Student: How does a small protein grip an exposed strand edge lined with lysines and arginines? The site is on a DUF5615 domain-containing protein from the Parcubacteria group, and the binder is a 66-residue minibinder.

Target: MIAIIDEDLPRKLGGSLKKLGWGIKDVRDFGLGGKPDKEIISFAKECKAVLFSSDKDFANISKYPPKDYYGIVILDFPNEVSTDFIMEETERDLVKISPEDFKGNLIIIEPGKIRIRK

Starting binder: QLRSEDYTIADVLVDIPPDDSVLITIILRDKSGNLYEFKARMNMAEYRGVKTDKDVFDVVERVINQ

The predicted pose of the binder on its target:
């Protein structure tokens, strides 16, 4: 599986996901830094990849119907938590999610909780 | 009891707390547009078995028959 890492997430997250077997495409490496959300999610769709972001606009199901995409994962953590905490929680939570459960779905990862809209 | 051809699945919401006591919420729509909500608790192994629309209807049937 391929993860698109949005620019609002730490680059280090890519390393954590590689340990779980993900291929990584960070938008900053593809000239997409600073681009509108629509371009970012279109890139993820073109790559048949799961989008990882902290931007809750991607969780607007009217604007971005999850069934049109290959998975949308929102990391919804308070601003004061460390990058290490975000990476540890995300790594722990992603192992609970079967690979088949990303495509067409919206996944929200919060401290201590996973929410999936199928 | 439940006739799956009489309903469509309007929504499936899944909450996984830290202890893996999964809560699945299923919203069915009937032919008249009425919505019906069903909630079930299950462990992760049971949740991973809920993959198809038939599996979703089986969960609803379990809730109705409890």
């Amino acid at each position: 599986m391929i993860a698109i890492i949005d620019e609002d997430l730490p680059r280090k997250l890519g390393g954590s996901l590689k340990k779980l077997g993900w291929g990584i495409k960070d938008v900053r490496d593809f000239g997409l830094g600073g681009k509108p959300d629509k371009e970012i999610i279109s890139f993820a769709k073109e790559c048949k990849a799961v989008l990882f972001s902290s931007d809750k606009d991607f969780a607007n199901i009217s604007k971005y119907p999850p069934k049109d995409y290959y998975g949308i994962v929102i990391l919804d953590f308070p601003n004061e938590v460390s990058t290490d905490f975000i990476m540890e929680e995300t790594e722990r939570d992603l192992v609970k999610i079967s690979p088949e459960d990303f495509k067409g779905n919206l996944i929200i990862i919060e401290p201590g909780k996973i929410r999936i809209r199928k | 009891q439940l006739r799956s051809e009489d309903y469509t699945i309007a929504d499936v919401l899944v909450d996984i707390p830290p202890d893996d006591s999964v809560l699945i919420t299923i919203i069915l729509r009937d032919k008249s547009g009425n919505l019906y909500e069903f909630k079930a608790r299950m462990n992760m192994a049971e949740y991973r078995g809920v993959k198809t629309d038939k599996d979703v209807f089986d969960v609803v049937e379990r809730v109705i028959n409890q």

Tutor: Such an edge offers backbone hydrogen bonds, while its long, positive side chains offer both salt bridges and greasy stems. All structures and outcomes here come from computation, not measurement. The starting binder's first strand pairs with the target's I114, I116 and K118, and its first helix rests against the target's K96 and K118.

Student: Could R to K at position 48 of the binder boost binding?

Tutor: No, binding likely stays level. This helix residue only grazes the target, and lysine keeps both the charge and the light touch on the target's K96 and S98. We stay with the starting design.

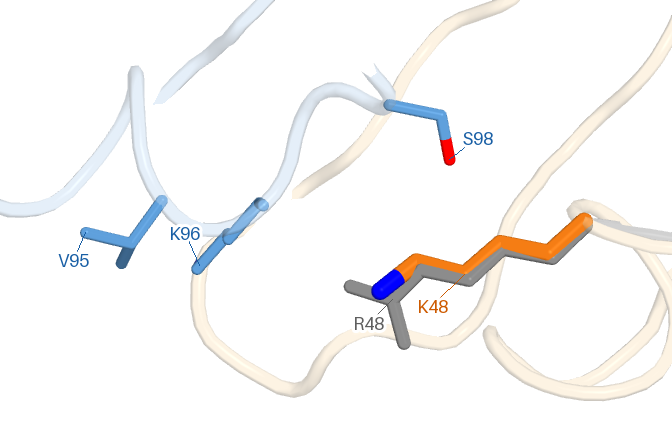
R to K at position 48 near target V95, K96 and S98, with the old side chain gray, the new orange and target residues blue. In every panel, a dashed line is a polar contact in that particular model; only those that persist from model to model count as bonds in the text.

Student: Good or bad for binding: D to N at position 20?

Tutor: Bad, by prediction. On the binder's second strand, D20 forms a salt bridge with the target's K96. Asparagine still hydrogen-bonds to that lysine, which suggests the missing charge matters.

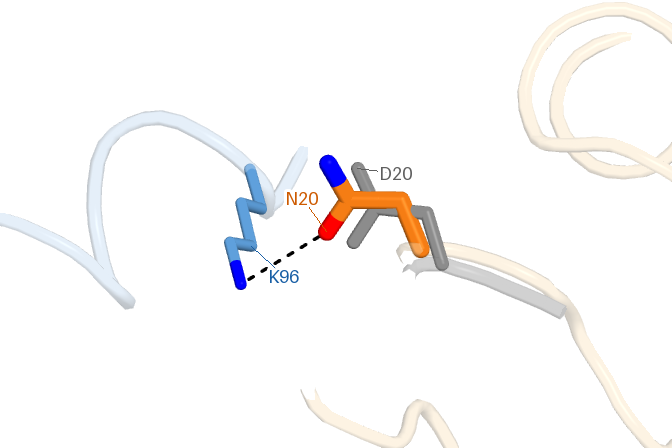
D to N at position 20, beside target K96.

Student: Would V to Q at position 14, D to W at 15 and I to L at 16 hurt binding?

Tutor: Yes, they're predicted to hurt greatly. These first-strand residues originally meet the target's I116, K113 and I114, respectively. No reliable arrangement emerges afterward, and the blame can't be divided.

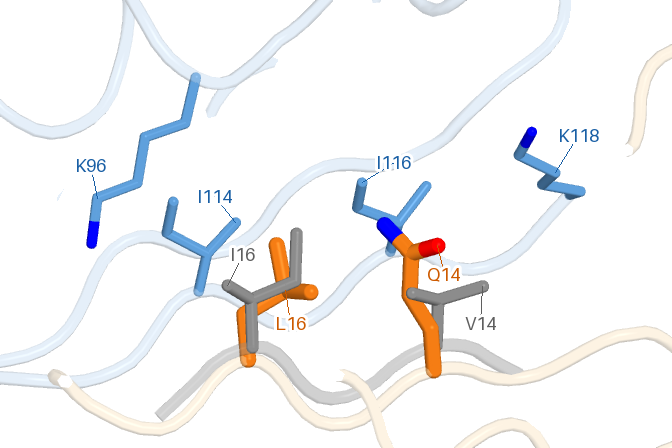
V to Q at position 14 and I to L at 16, overlaid on the earlier pose near target I114 and I116.

Student: Does D to Y at position 20 make a weaker binder?

Tutor: Yes, a weaker one is expected. Tyrosine lies against the target's K96 but cannot form the salt bridge, again pointing to charge. The binder's I16 and M44 also lose their packing.

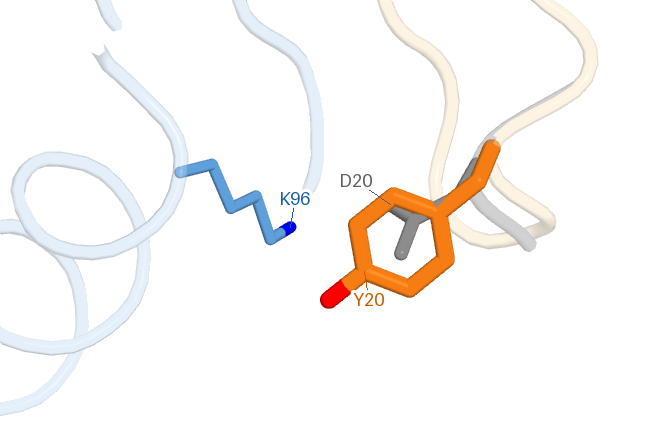
D to Y at position 20, beside target K96.

Student: I can only afford improvements. Does D to A at position 11, with L to G at 13 and D to N at 20, qualify?

Tutor: It doesn't; predicted binding drops sharply. The target's R117 loses its salt bridge with position 11 and most of its contact with 13, and the bridge to its K96 goes too. A new one between binder D15 and target K113 evidently can't compensate.

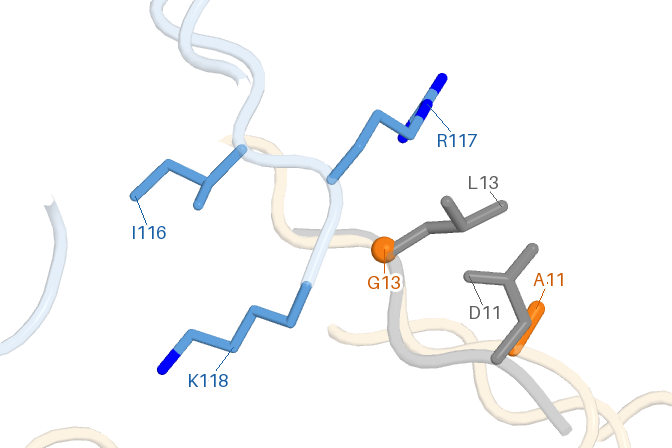
L to G at position 13 and D to A at 11, near target R117.

Student: Does L to R at position 13, with D to Y at 15 and D to I at 20, enhance binding?

Tutor: No, it greatly reduces modelled binding, leaving no dependable pose. Removing acids and putting arginine beside the target's R117 plausibly suits this positive surface poorly.

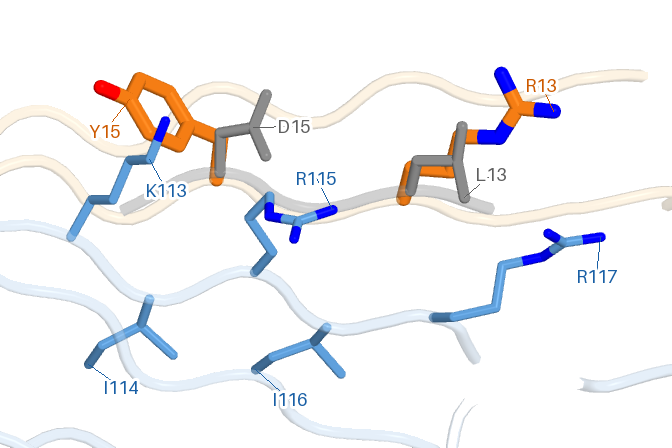
D to Y at position 15 and L to R at 13, near target K113, R115 and R117.

Student: Could M to R at position 44 strengthen the grip?

Tutor: No, it likely weakens it greatly. Both side chains reach from the binder's helix to the target's K96, and the binder's strand even gains packing. The contacts don't explain the loss, though repulsion between arginine and lysine might.

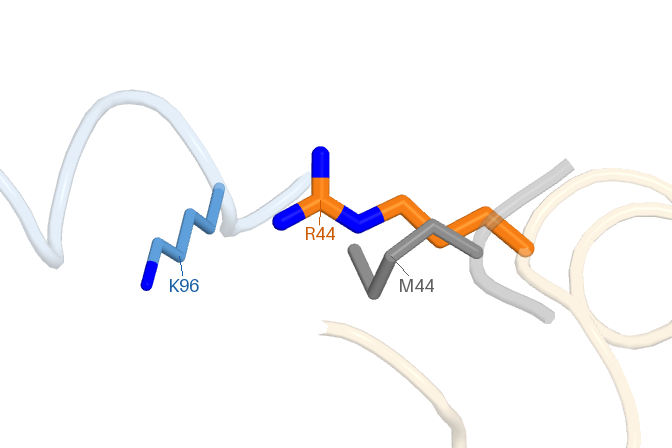
M to R at position 44, beside target K96.

Student: Good or bad: I to L at position 16 alone?

Tutor: Bad, the prediction says. Leucine keeps the backbone bond and packing with the target's I114, but binder D20 and M44 lose their hold on target K96. Perhaps the different branching shifts the fit.

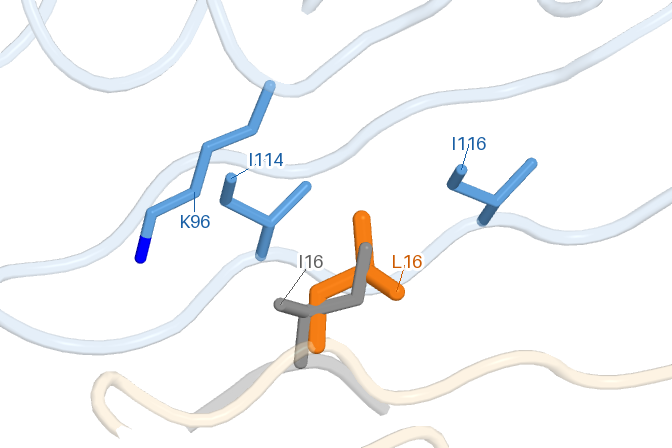
I to L at position 16, near target K96, I114 and I116.

Student: Would M to F at position 44 hurt?

Tutor: Yes, it's predicted to. The ring still leans on the target's K96, and binder D15 gains a salt bridge with target R115, so the contacts leave this unexplained. Flexible, uncharged methionine may simply fit better.

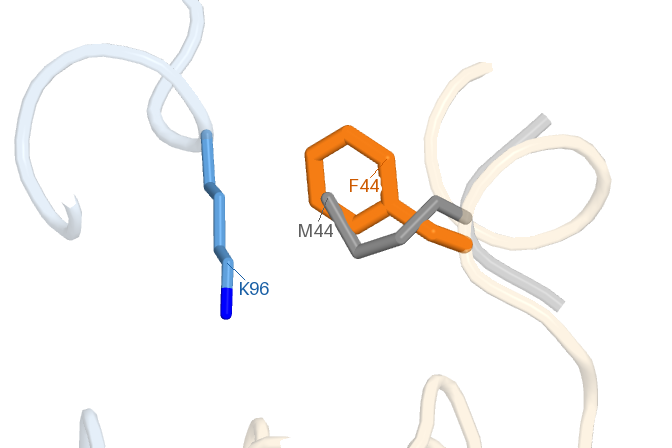
M to F at position 44, beside target K96.

Student: Is the binder weaker with I to T at position 16, P to E at 18 and D to Q at 20?

Tutor: Yes, far weaker by prediction, with no trustworthy placement. The original residues contact the target's I114, G112 and K96, respectively, so neighboring supports all change at once.

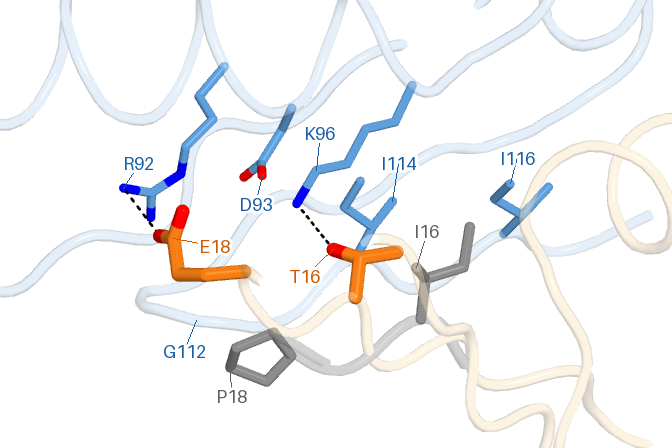
I to T at position 16 and P to E at 18, near target K96, G112 and I114.

Student: Does I to Y at position 16 qualify as an improvement?

Tutor: It doesn't; computed binding falls steeply, and the pose becomes uncertain. Isoleucine nestles against the target's I114, where a bulky ring probably lacks room.

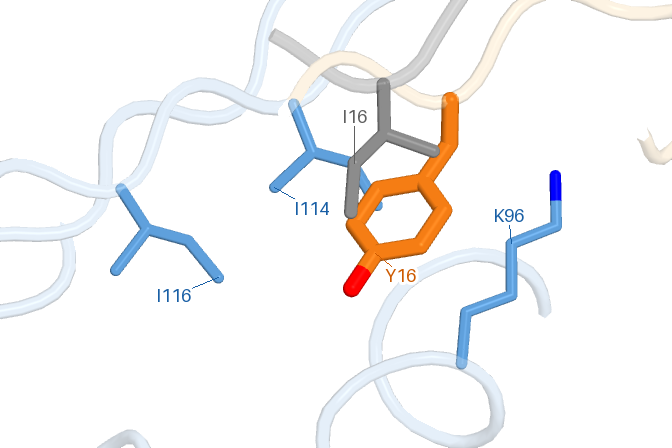
I to Y at position 16, near target I114 and I116.

Student: Does that mutation enhance binding when joined by M to S at position 44 and Y to W at 47?

Tutor: No, predicted binding is far lower, again without a credible pose. The helix residues originally meet the target's K96 and K118, but tyrosine at 16 does similar damage alone, so we learn little about them.

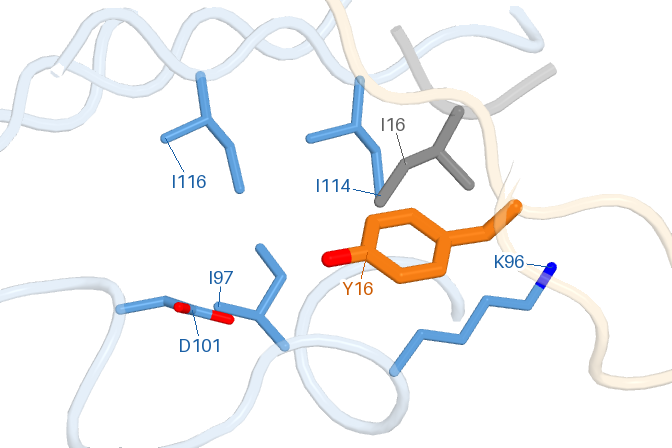
I to Y at position 16 in the combined design, near target K96, I114 and I116.

Student: Could V to A at position 12, P to R at 17 and R to D at 48 boost binding?

Tutor: No, they likely reduce it greatly. Alanine keeps the backbone bond to the target's K118 but loses the packing, while 17 and 48 stay marginal. That lost packing may contribute, though no mutation is isolated.

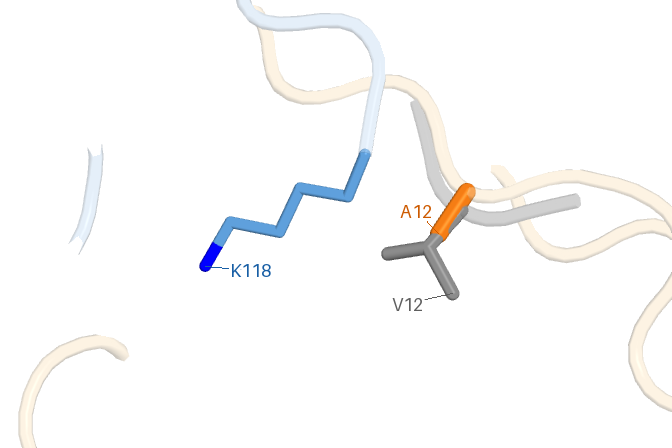
V to A at position 12, beside target K118.

Student: Good or bad: Y to N at position 47?

Tutor: Predicted to be bad. Tyrosine both hydrogen-bonds to and lies along the target's K118, whereas the shorter asparagine hardly reaches it. New hydrogen bonds from binder R48 and V50 apparently don't make up for that.

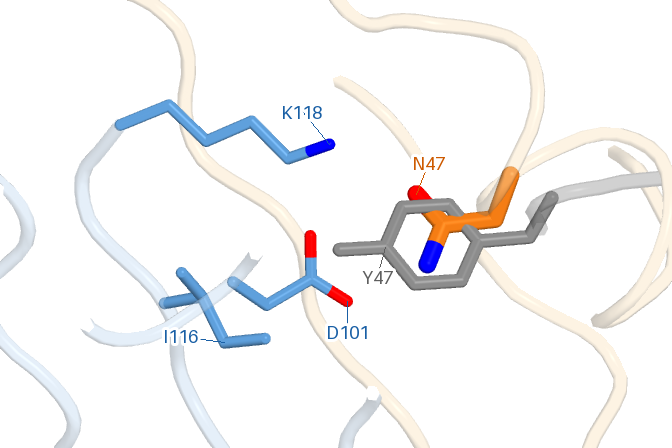
Y to N at position 47, near target D101, I116 and K118.

Student: Would I to Q at position 16, R to K at 48 and K to F at 51 hurt?

Tutor: Yes, they should hurt badly; no convincing complex forms. Lysine at 48 is neutral alone, and loop residue 51 originally just skims the target's E100. Polar glutamine facing the target's I114 is a suspect, but unproven.

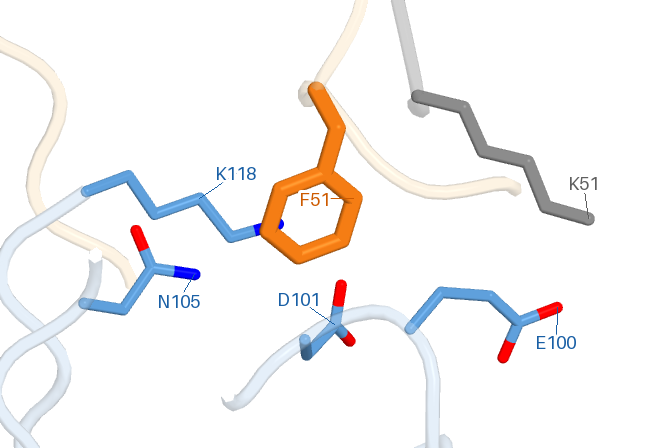
K to F at position 51, overlaid on the earlier pose near target E100 and D101.

Student: Does R to M at position 48 weaken binding?

Tutor: Yes, weaker binding is expected. Methionine brushes the target's K96 and S98 just as lysine does, so contacts don't explain it. A positive or polar tip may suit this spot.

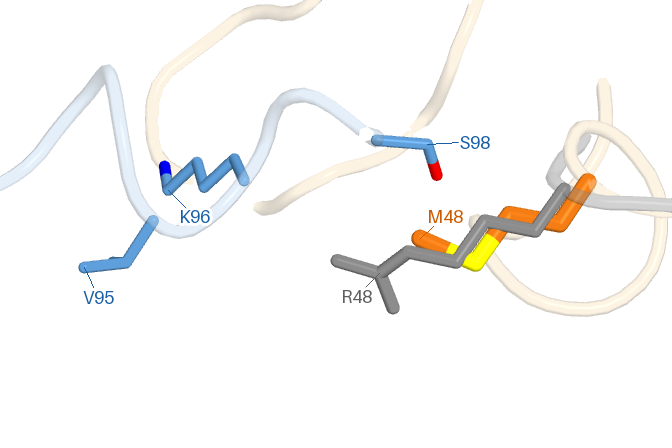
R to M at position 48, near target V95, K96 and S98.

Student: Does P to S at position 18 earn a place in my budget?

Tutor: It does; predicted binding goes up. In this binder loop, proline rests on the target's G112, whereas serine makes a backbone hydrogen bond with it. Proline lacks a backbone NH, so serine plausibly extends the strand pairing. This becomes the best design so far.

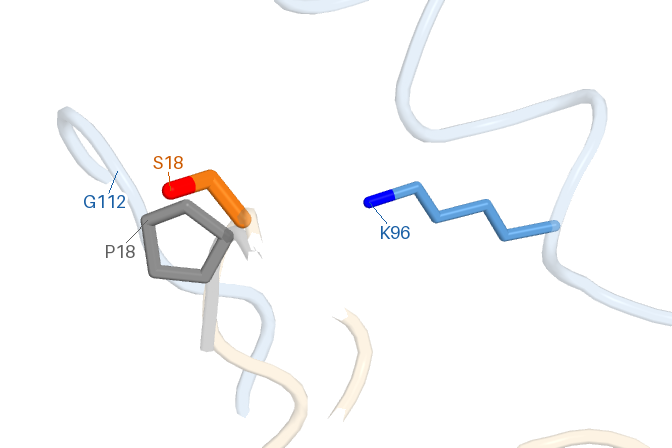
P to S at position 18, near target K96 and G112.

Student: On that design, do P to Y at position 17, S to R at 21 and R to K at 48 enhance binding?

Tutor: Yes, modelled binding improves, and all three are kept. Tyrosine packs against the target's K113, which proline only grazed. Position 21 has no lasting contact either way, and 48 gives up a hydrogen bond to the target's K96 backbone, which it makes in the serine design. Binder S18 now bonds to K96, and binder D15 forms a salt bridge with target R115. The credit belongs to the set.

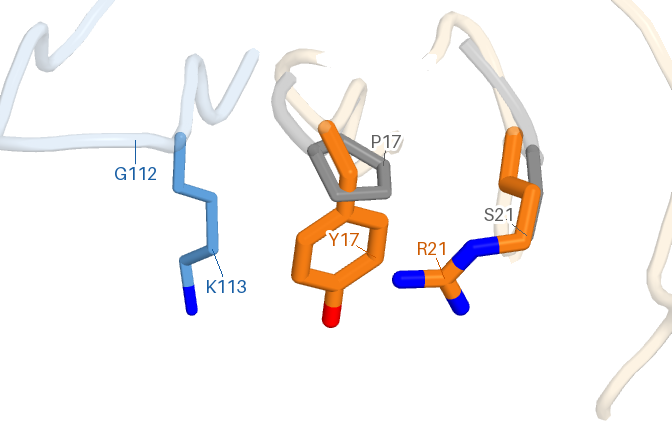
P to Y at position 17 and S to R at 21, with target G112 and K113.

Student: Which design comes out best overall?

Tutor: That one, with S18, Y17, R21 and K48. It is predicted to bind far better than the start, with a confidently modelled interface.

Final binder: QLRSEDYTIADVLVDIYSDDRVLITIILRDKSGNLYEFKARMNMAEYKGVKTDKDVFDVVERVINQ

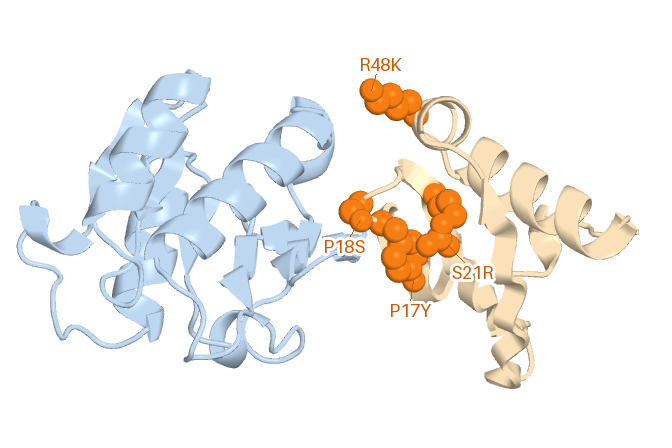
The final complex, target pale blue and binder pale orange, with side chains that differ from the start as orange spheres.

Student: So what does this target want?

Tutor: The predictions favor backbone pairing through binder positions 12, 14 and 16, extended by serine at 18 to the target's G112. They favor isoleucine at 16, an acid at 20 and methionine at 44 around the target's I114 and K96, and tyrosine at 47 along its K118. With less direct evidence, they support binder acids at 11 and 15 facing the target's arginines, and packing from binder V12, L13 and Y17. They argue against reshaping 16, neutralizing 20, putting arginine or phenylalanine at 44, shortening 47, or trading the positive residue at 48 for methionine.